# Side-chain swaps in a minibinder against archease

The site on the protein archease poses a problem of mixed chemistry. Acidic and basic side chains lie close together and alongside nonpolar ones, so a binder has to balance charge pairing, repulsion and packing within a small area.

Target sequence: MRYKFFDHTADVMFEAYGNDLDELFENAALAVEEIMVKLSTLGNKSVYTIKLSADSLEDLLYDFLSELIFVKDTEGLLFNKFEINISEKNNKYSINAKCFGEIIDRKKHQLNADAKAITKHKFEIKKTKDKYIAHVIVDI

Starting binder, 67 residues: HSEREWYIAYLREAIRRIKRRMKKIEAELAALFAAKEPDYREIRFLQDKYGRLQGYLREAQRLLRAQ

In silico complex, binder last:
Amino acid sequence: MRYKFFDHTADVMFEAYGNDLDELFENAALAVEEIMVKLSTLGNKSVYTIKLSADSLEDLLYDFLSELIFVKDTEGLLFNKFEINISEKNNKYSINAKCFGEIIDRKKHQLNADAKAITKHKFEIKKTKDKYIAHVIVDI
Amino acid sequence: HSEREWYIAYLREAIRRIKRRMKKIEAELAALFAAKEPDYREIRFLQDKYGRLQGYLREAQRLLRAQ
């Protein structure tokens, strides 16, 4: 055998922006969902609550976005709207998110890529004087 | 209640959800394979989902054992 070809995983990279942390997390969540589904084809019949805490904002965002993929895989839920509250106390960051969407219906929803994981490679949150910026890579 | 106790409860609930979804997929696959004209695209999709759930289960069980 002279050589062998292997399939490789494609990644999708996005930046999300927010004037505050609530907006940043909302826009990052919408980006992850839009990778998976055309958001305009989702209703918002169901509410799902996510509560998490972490020692850093980057860990909190990583865990939150990863939870969206986990919920999609275990409950079959995708979301197109978020009501997010980020808080900080004693060097601990917390999220309370109400996630609005519905159960995947292959006849109704225009599905895109099936996101597998959020990667830690180049994962970061930056703050400028005006806004927050998150850099995220999603394994498809 | 300690953070460790809450994490153990979280992991146990995650395992229950994973197993419930896997059991549902098993039933759906059985029905699809029993059909006169099996929908092979749906079968492949469900088999792929099942494999991902197996990965989640192994990881959650490993994390629980580490507690």
């Amino acid at each position: 055998m002279r050589y062998k070809f292997f399939d490789h995983t494609a990644d999708v990279m996005f930046e999300a922006y927010g004037n505050d942390l609530d907006e940043l997390f909302e826009n990052a969540a919408l980006a992850v969902e839009e990778i998976m589904v055309k958001l305009s084809t989702l209703g918002n019949k169901s509410v799902y609550t996510i509560k998490l805490s972490a020692d850093s904002l980057e860990d909190l965002l990583y865990d939150f976005l990863s939870e969206l993929i986990f919920v999609k895989d275990t409950e079959g839920l995708l979301f197109n709207k978020f009501e997010i509250n980020i808080s900080e106390k004693n060097n601990k960051y917390s999220i309370n998110a109400k996630c609005f969407g519905e159960i995947i219906d292959r006849k109704k929803h225009q599905l895109n890529a099936d996101a597998k994981a959020i990667t830690k490679h180049k994962f970061e949150i930056k703050k400028t004087k005006d806004k927050y910026i998150a850099h995220v890579i999603v394994d498809i | 209640h300690s953070e460790r106790e809450w994490y153990i409860a979280y992991l146990r609930e995650a395992i229950r959800r994973i197993k419930r979804r896997m059991k549902k997929i098993e039933a759906e696959l059985a029905a699809l394979f029993a059909a006169k004209e099996p929908d092979y695209r749906e079968i492949r999709f469900l088999q792929d989902k099942y494999g991902r759930l197996q990965g989640y289960l192994r990881e959650a069980q490993r994390l629980l054992r580490a507690q």

All structures, and each swap's effect on binding, were computed rather than measured. Each trial was compared with the best design up to that point, called the reference. Swapped residues always belong to the binder.

## Trial 1: Ala14 to Tyr

Ala14, in the binder's first helix, rested against target Phe70. The swap to Tyr was predicted to diminish binding and was dropped. No reliable pose emerged, so crowding by the large ring is only a possible explanation.

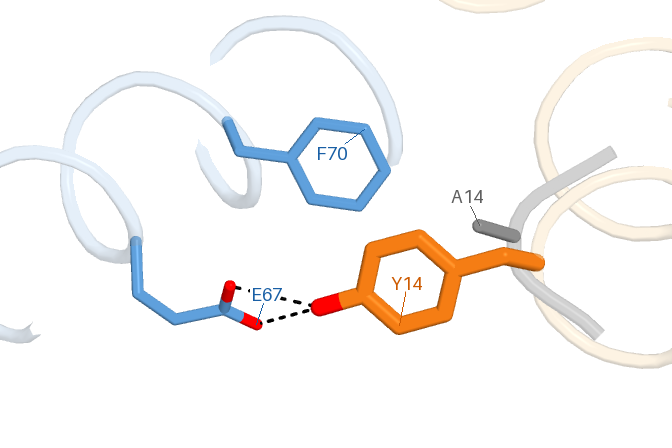
Ala14 to Tyr, with the old side chain gray, the new one orange, and target Glu67 and Phe70 blue. Dashes in these pictures mark polar contacts in a single prediction; the text goes by what most predictions agree on, which may be fewer bonds.

## Trial 2: Lys49 to Glu

Lys49, in the second helix, formed a salt bridge with target Asp73 while lying near the like charge of target Lys72. With Glu, the predicted effect was negative, and the reference stood. The pose was uncertain, but repulsion from Asp73 may have outweighed any attraction to Lys72.

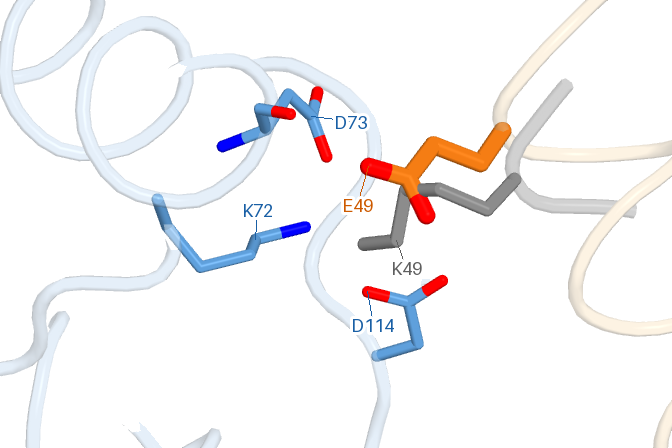
Lys49 to Glu, with target Lys72, Asp73 and Asp114.

## Trial 3: Arg17 to Asp

From the first helix, Arg17 hydrogen-bonded to target Tyr48 and paired with target Glu75. Asp was predicted to be very harmful and was rejected. The complex could not be modelled confidently, though a short acid would probably lose both interactions and repel Glu75.

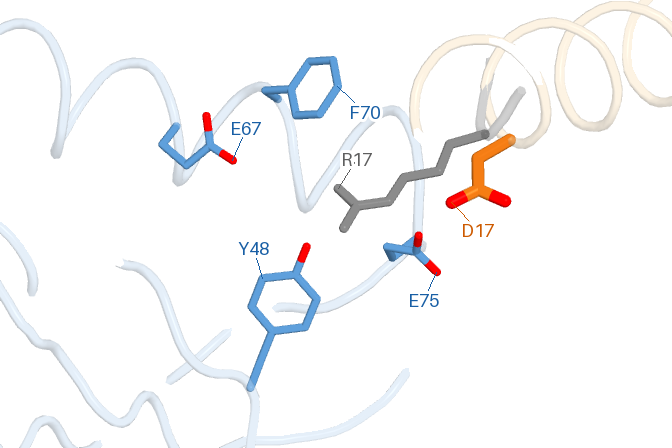
Arg17 to Asp, with target Tyr48, Glu67, Phe70 and Glu75.

## Trial 4: Asp48 to Gln and Arg52 to Ile

In the second helix, Asp48 sat near the like charge of target Asp114. Arg52 formed salt bridges with target Asp73 and Asp114, touched target Lys116 and lay near target Lys72. Together the swaps were predicted to diminish binding, and neither was kept. No dependable structure resulted. Losing the arginine's bridges is a plausible cause, but the swaps were not separated.

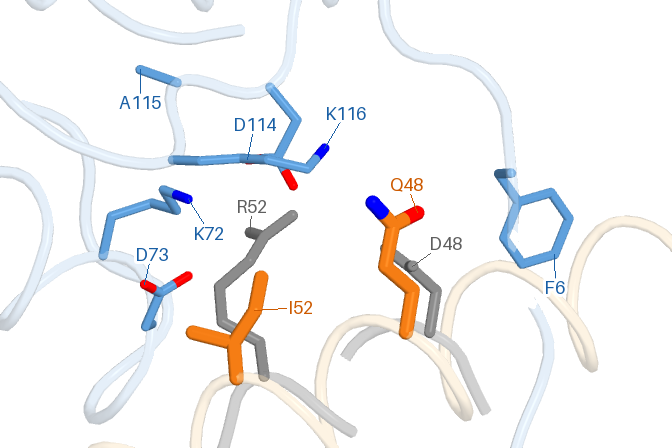
Asp48 to Gln and Arg52 to Ile, with target Phe6, Lys72, Asp73, Asp114, Ala115 and Lys116.

## Trial 5: Ala14 to Ile

The methyl group of Ala14, against target Phe70, gave way to a branched hydrocarbon. The predicted effect was negative, so Ala stayed. The binder's placement was uncertain, but the losses with both Ile and Tyr suggested limited room here.

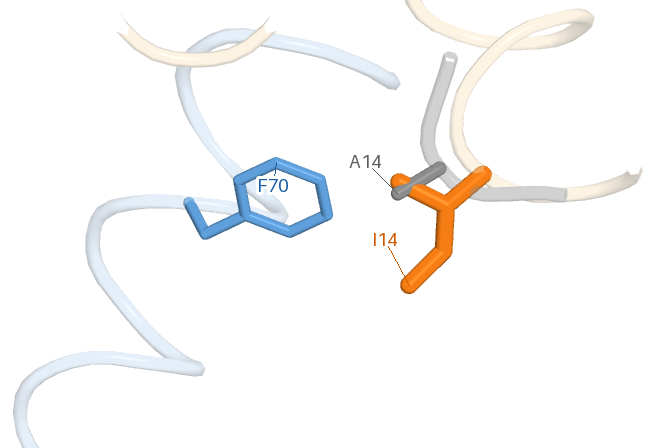
Ala14 to Ile, with target Phe70.

## Trial 6: Arg21 to Ala

Arg21, in the first helix, leaned on target Thr74 and had no charge partner on the target. Ala was predicted to boost binding greatly, and this design became the reference.

Ala21 still touched Thr74, while binder Phe45 gained contact with target Asp114 and binder Leu53 with target Asp73. Binder Lys49 lost both its bridge to Asp73 and its proximity to target Lys72. Removing a long side chain probably let the helices settle better against the target.

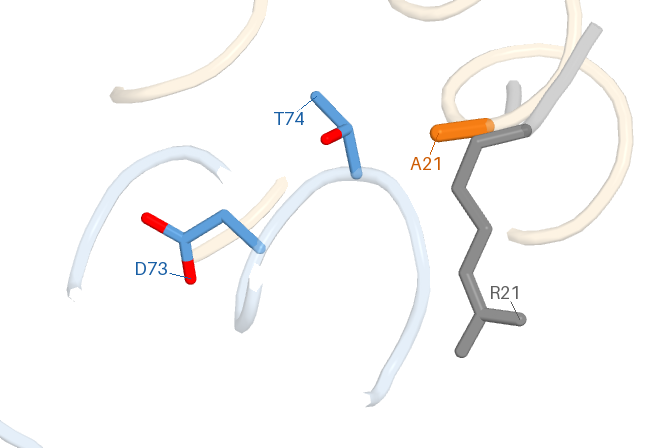
Arg21 to Ala, with target Asp73 and Thr74.

## Trial 7: Ala21 to Leu

Ala21, in contact with target Thr74, was enlarged to Leu. This was predicted to be harmful, and Ala was retained. Leu also touched Thr74, and binder Arg17 traded its hydrogen bond to target Tyr48 for packing and a backbone hydrogen bond at Thr74. Binder Leu53 lost target Asp73, suggesting that bulk at position 21 held the surfaces apart.

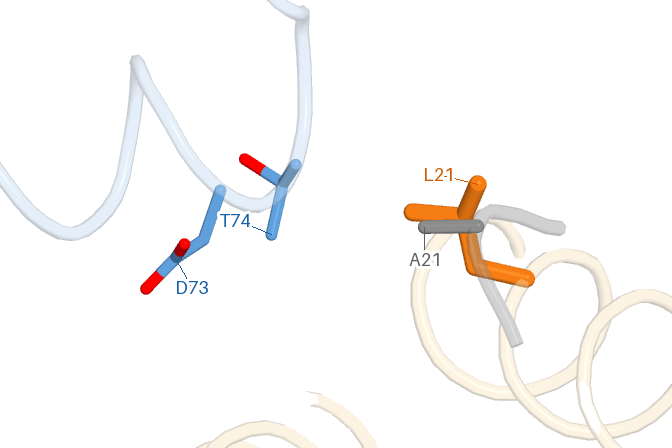
Ala21 to Leu, with target Asp73 and Thr74.

## Trial 8: Phe45 to Tyr and Asp48 to Leu

In the reference's second helix, Phe45 lay against target Asp114, and Asp48 formed a salt bridge with target Lys116. The pair was predicted to diminish binding and was set aside.

Tyr45 rested on target Arg106, while Leu48 found no lasting partner. Binder Lys49 and Leu53 lost target Asp73, although binder Glu3 paired with target Lys92 and binder Ala14 gained packing on target Phe70. The lost bridge may have mattered, but neither swap was tested alone.

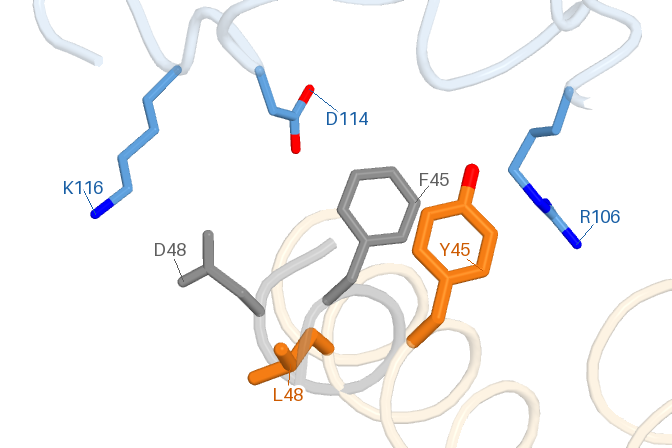
Phe45 to Tyr and Asp48 to Leu, with target Arg106, Asp114 and Lys116.

## Trial 9: Arg17 to Met

Arg17 hydrogen-bonded to target Tyr48 and met target Glu75 through both packing and a salt bridge. The predicted effect of Met was positive, making this the new reference.

Met17 lay across target Phe70, Thr74 and Glu75, and binder Tyr10 gained packing against target Leu52 and Glu67. A flexible nonpolar chain covering this patch was apparently worth more than the arginine's polar interactions, which must compete with water.

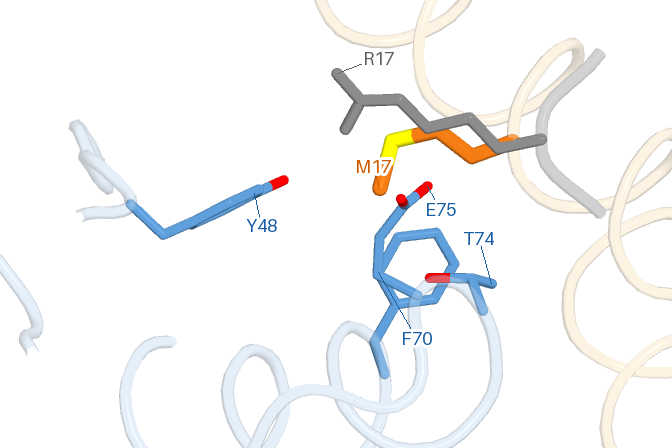
Arg17 to Met, with target Tyr48, Phe70, Thr74 and Glu75.

## Trial 10: Arg20 to Asn

Arg20, in the first helix, formed a salt bridge with target Glu75. Asn was predicted to be harmless but offered no gain, so Arg remained. Asn20 made no persistent contact, while binder Trp6 gained one with target Leu52. Either the bridge contributed little or the new packing offset its loss.

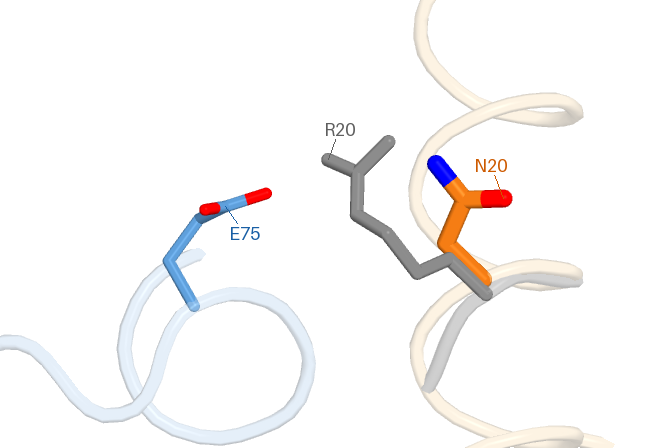
Arg20 to Asn, with target Glu75.

## Trial 11: His1 to Trp and Phe45 to Tyr

His1, at the binder's tip, had no regular target partner, and Phe45 touched target Asp114. The predicted effect was neutral, and the reference stood. Trp1 also stayed free, while Tyr45 only grazed target Arg106 and Asp114. This apparent tolerance of Tyr pointed to Asp48 to Leu as the likelier problem in trial 8, though the backgrounds differed.

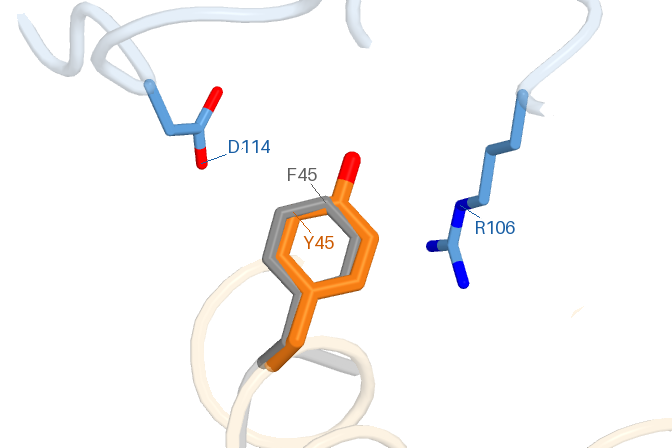
Phe45 to Tyr, with target Arg106 and Asp114.

## Trial 12: Met17 to Ile

Met17 spanned target Phe70, Thr74 and Glu75. Ile was predicted to diminish binding sharply and was discarded. It reached only Thr74, and binder Tyr10 lost its packing on target Leu52 and Glu67. Nonpolar character alone seemed insufficient, since Ile branches near the backbone and lacks the reach of Met.

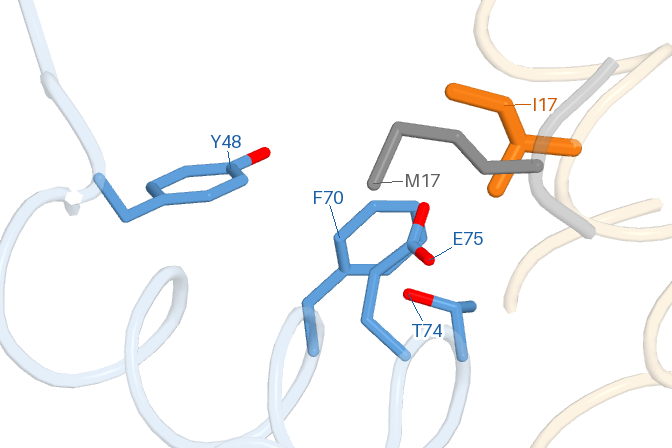
Met17 to Ile, with target Tyr48, Phe70, Thr74 and Glu75.

## Trial 13: Ile18 to Ser and Lys49 to Leu

Ile18, in the first helix, touched target Phe70, while Lys49 now lay against target Asp73 without a salt bridge. The combination was predicted to be helpful, and both swaps entered the reference.

Ser18 only brushed target Phe70 and Thr74, and Leu49 kept the Asp73 contact. Binder Leu53 gained packing on Thr74, although binder Arg52 came near the like charge of target Lys116. Less bulk at position 18 or removal of an unpaired charge at 49 may have improved the fit, but their shares could not be separated.

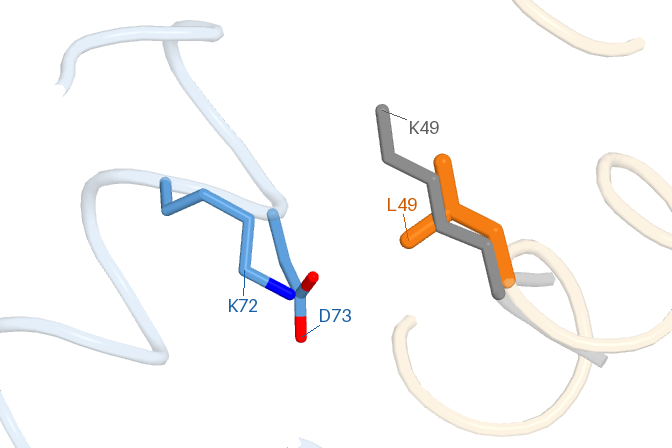
Lys49 to Leu, with target Lys72 and Asp73.

## Trial 14: Trp6 to Glu

Early in the first helix, Trp6 rested on target Leu52. Glu left predicted binding about the same, and Trp stayed. Glu6 held no stable contact, suggesting that the ring's packing had contributed little.

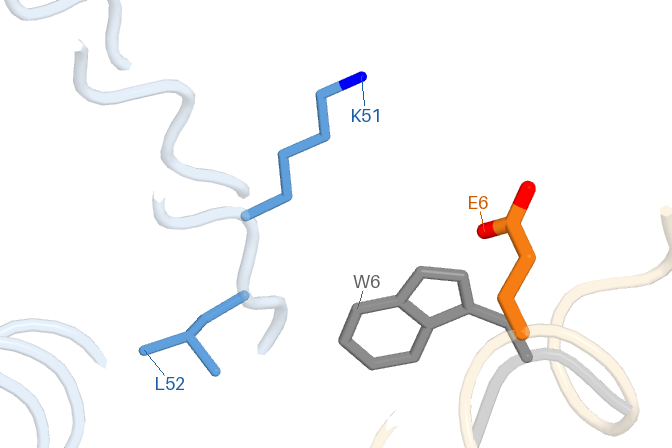
Trp6 to Glu, with target Lys51 and Leu52.

## Trial 15: Leu49 to Tyr

Leu49 sat against target Asp73. With Tyr, the predicted effect was strongly negative, so Leu was kept.

Tyr49 touched Asp73 and hydrogen-bonded to its backbone, and binder Arg52 gained packing there too. However, the salt bridges from binder Glu42 to target Arg106 and from binder Asp48 to target Lys116 disappeared, as did the unfavorable approach of Asp48 to target Asp114. The larger ring may have displaced the second helix, costing more than its hydrogen bond returned.

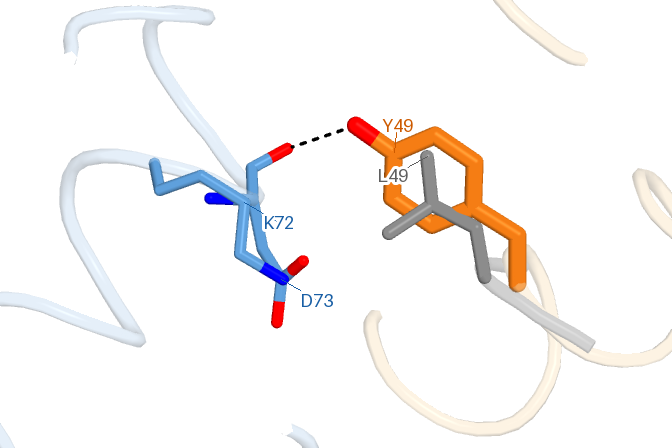
Leu49 to Tyr, with target Lys72 and Asp73.

## Trial 16: Lys36 to Ala

Lys36, in the loop between the helices, had no sustained contact with the target. The predicted effect of Ala was neutral, leaving the reference unchanged. Ala36 was likewise unengaged, as expected for a position away from the interface.

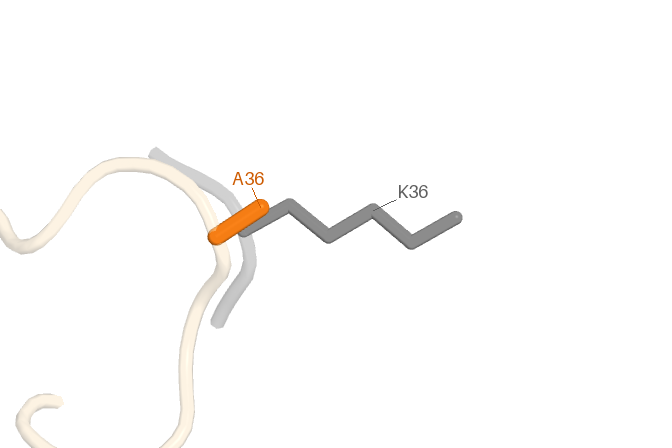
Lys36 to Ala, with no target residue near enough to draw.

## Trial 17: Ala14 to Leu and Met17 to Asn

Ala14 and Met17 both touched target Phe70, and Met17 also covered target Thr74 and Glu75. These swaps were predicted to be very harmful together, and neither was adopted.

Leu14 still met Phe70, but Asn17 offered only a hydrogen bond to Glu75. Added bulk at position 14 and lost packing at 17 would each fit earlier trials, so either or both could have been responsible.

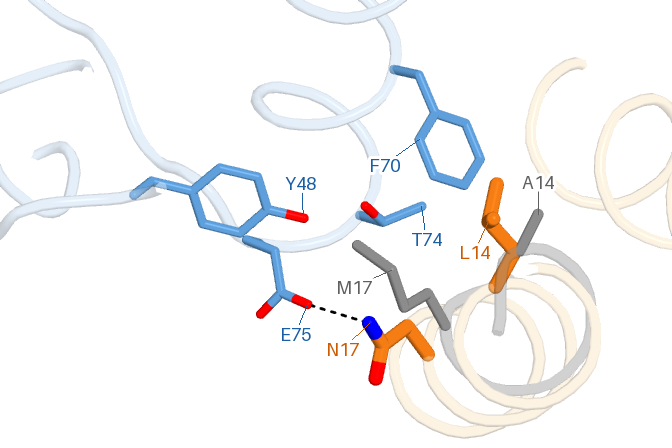
Ala14 to Leu and Met17 to Asn, with target Tyr48, Phe70, Thr74 and Glu75.

## Trial 18: Glu3 to Val and Ser18 to Asp

In the first helix, Glu3 lightly touched target Lys92, and Ser18 skimmed target Phe70 and Thr74. The pair was predicted to diminish binding and was not kept.

Both new residues retained those faint contacts, but binder Leu53 lost Thr74. The contacts explained little. A charge beside Phe70 may have been costly, though Val3 could also have contributed.

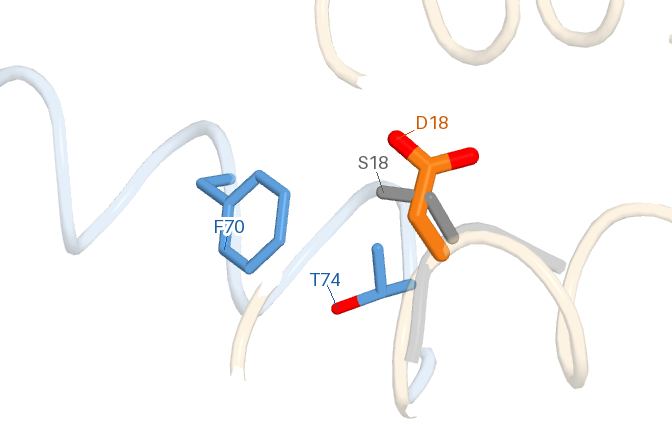
Ser18 to Asp, with target Phe70 and Thr74.

## The final design and what the target wants

The best design came from trial 13 and carried Arg17 to Met, Ile18 to Ser, Arg21 to Ala and Lys49 to Leu. Together these swaps were predicted to boost binding greatly over the start, and the interface was modelled with confidence.

Final sequence: HSEREWYIAYLREAIRMSKRAMKKIEAELAALFAAKEPDYREIRFLQDLYGRLQGYLREAQRLLRAQ

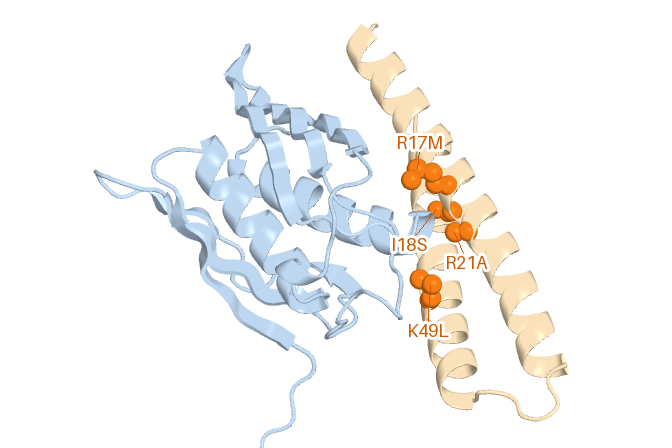
The final complex, with the target pale blue, the binder pale orange and side chains that differ from the start as orange spheres.

The predictions favored a close fit around target Phe70 and Thr74. In the binder's first helix, that meant Ala at positions 14 and 21 and the long, flexible, nonpolar Met at 17. Binder Tyr10 extended the interface to target Leu52 and Glu67, though it was never varied. Binder Ser18 and Leu49 were favored as a pair.

In the second helix, binder Leu49, Leu53 and Tyr56 gathered around target Asp73. The favored design also held salt bridges from binder Glu42 to target Arg106, binder Asp48 to target Lys116, and binder Arg52 to target Asp73 and Asp114, although none was tested in isolation. Binder positions 1, 6, 20, 36 and probably 45 appeared tolerant of the swaps tried.

The predictions argued against larger side chains at binder positions 14 and 21, shorter or branched ones at 17, Glu or Tyr at 49, and possibly an acid at 18. They favored preserving the fit of both helices over adding a local hydrogen bond at its expense.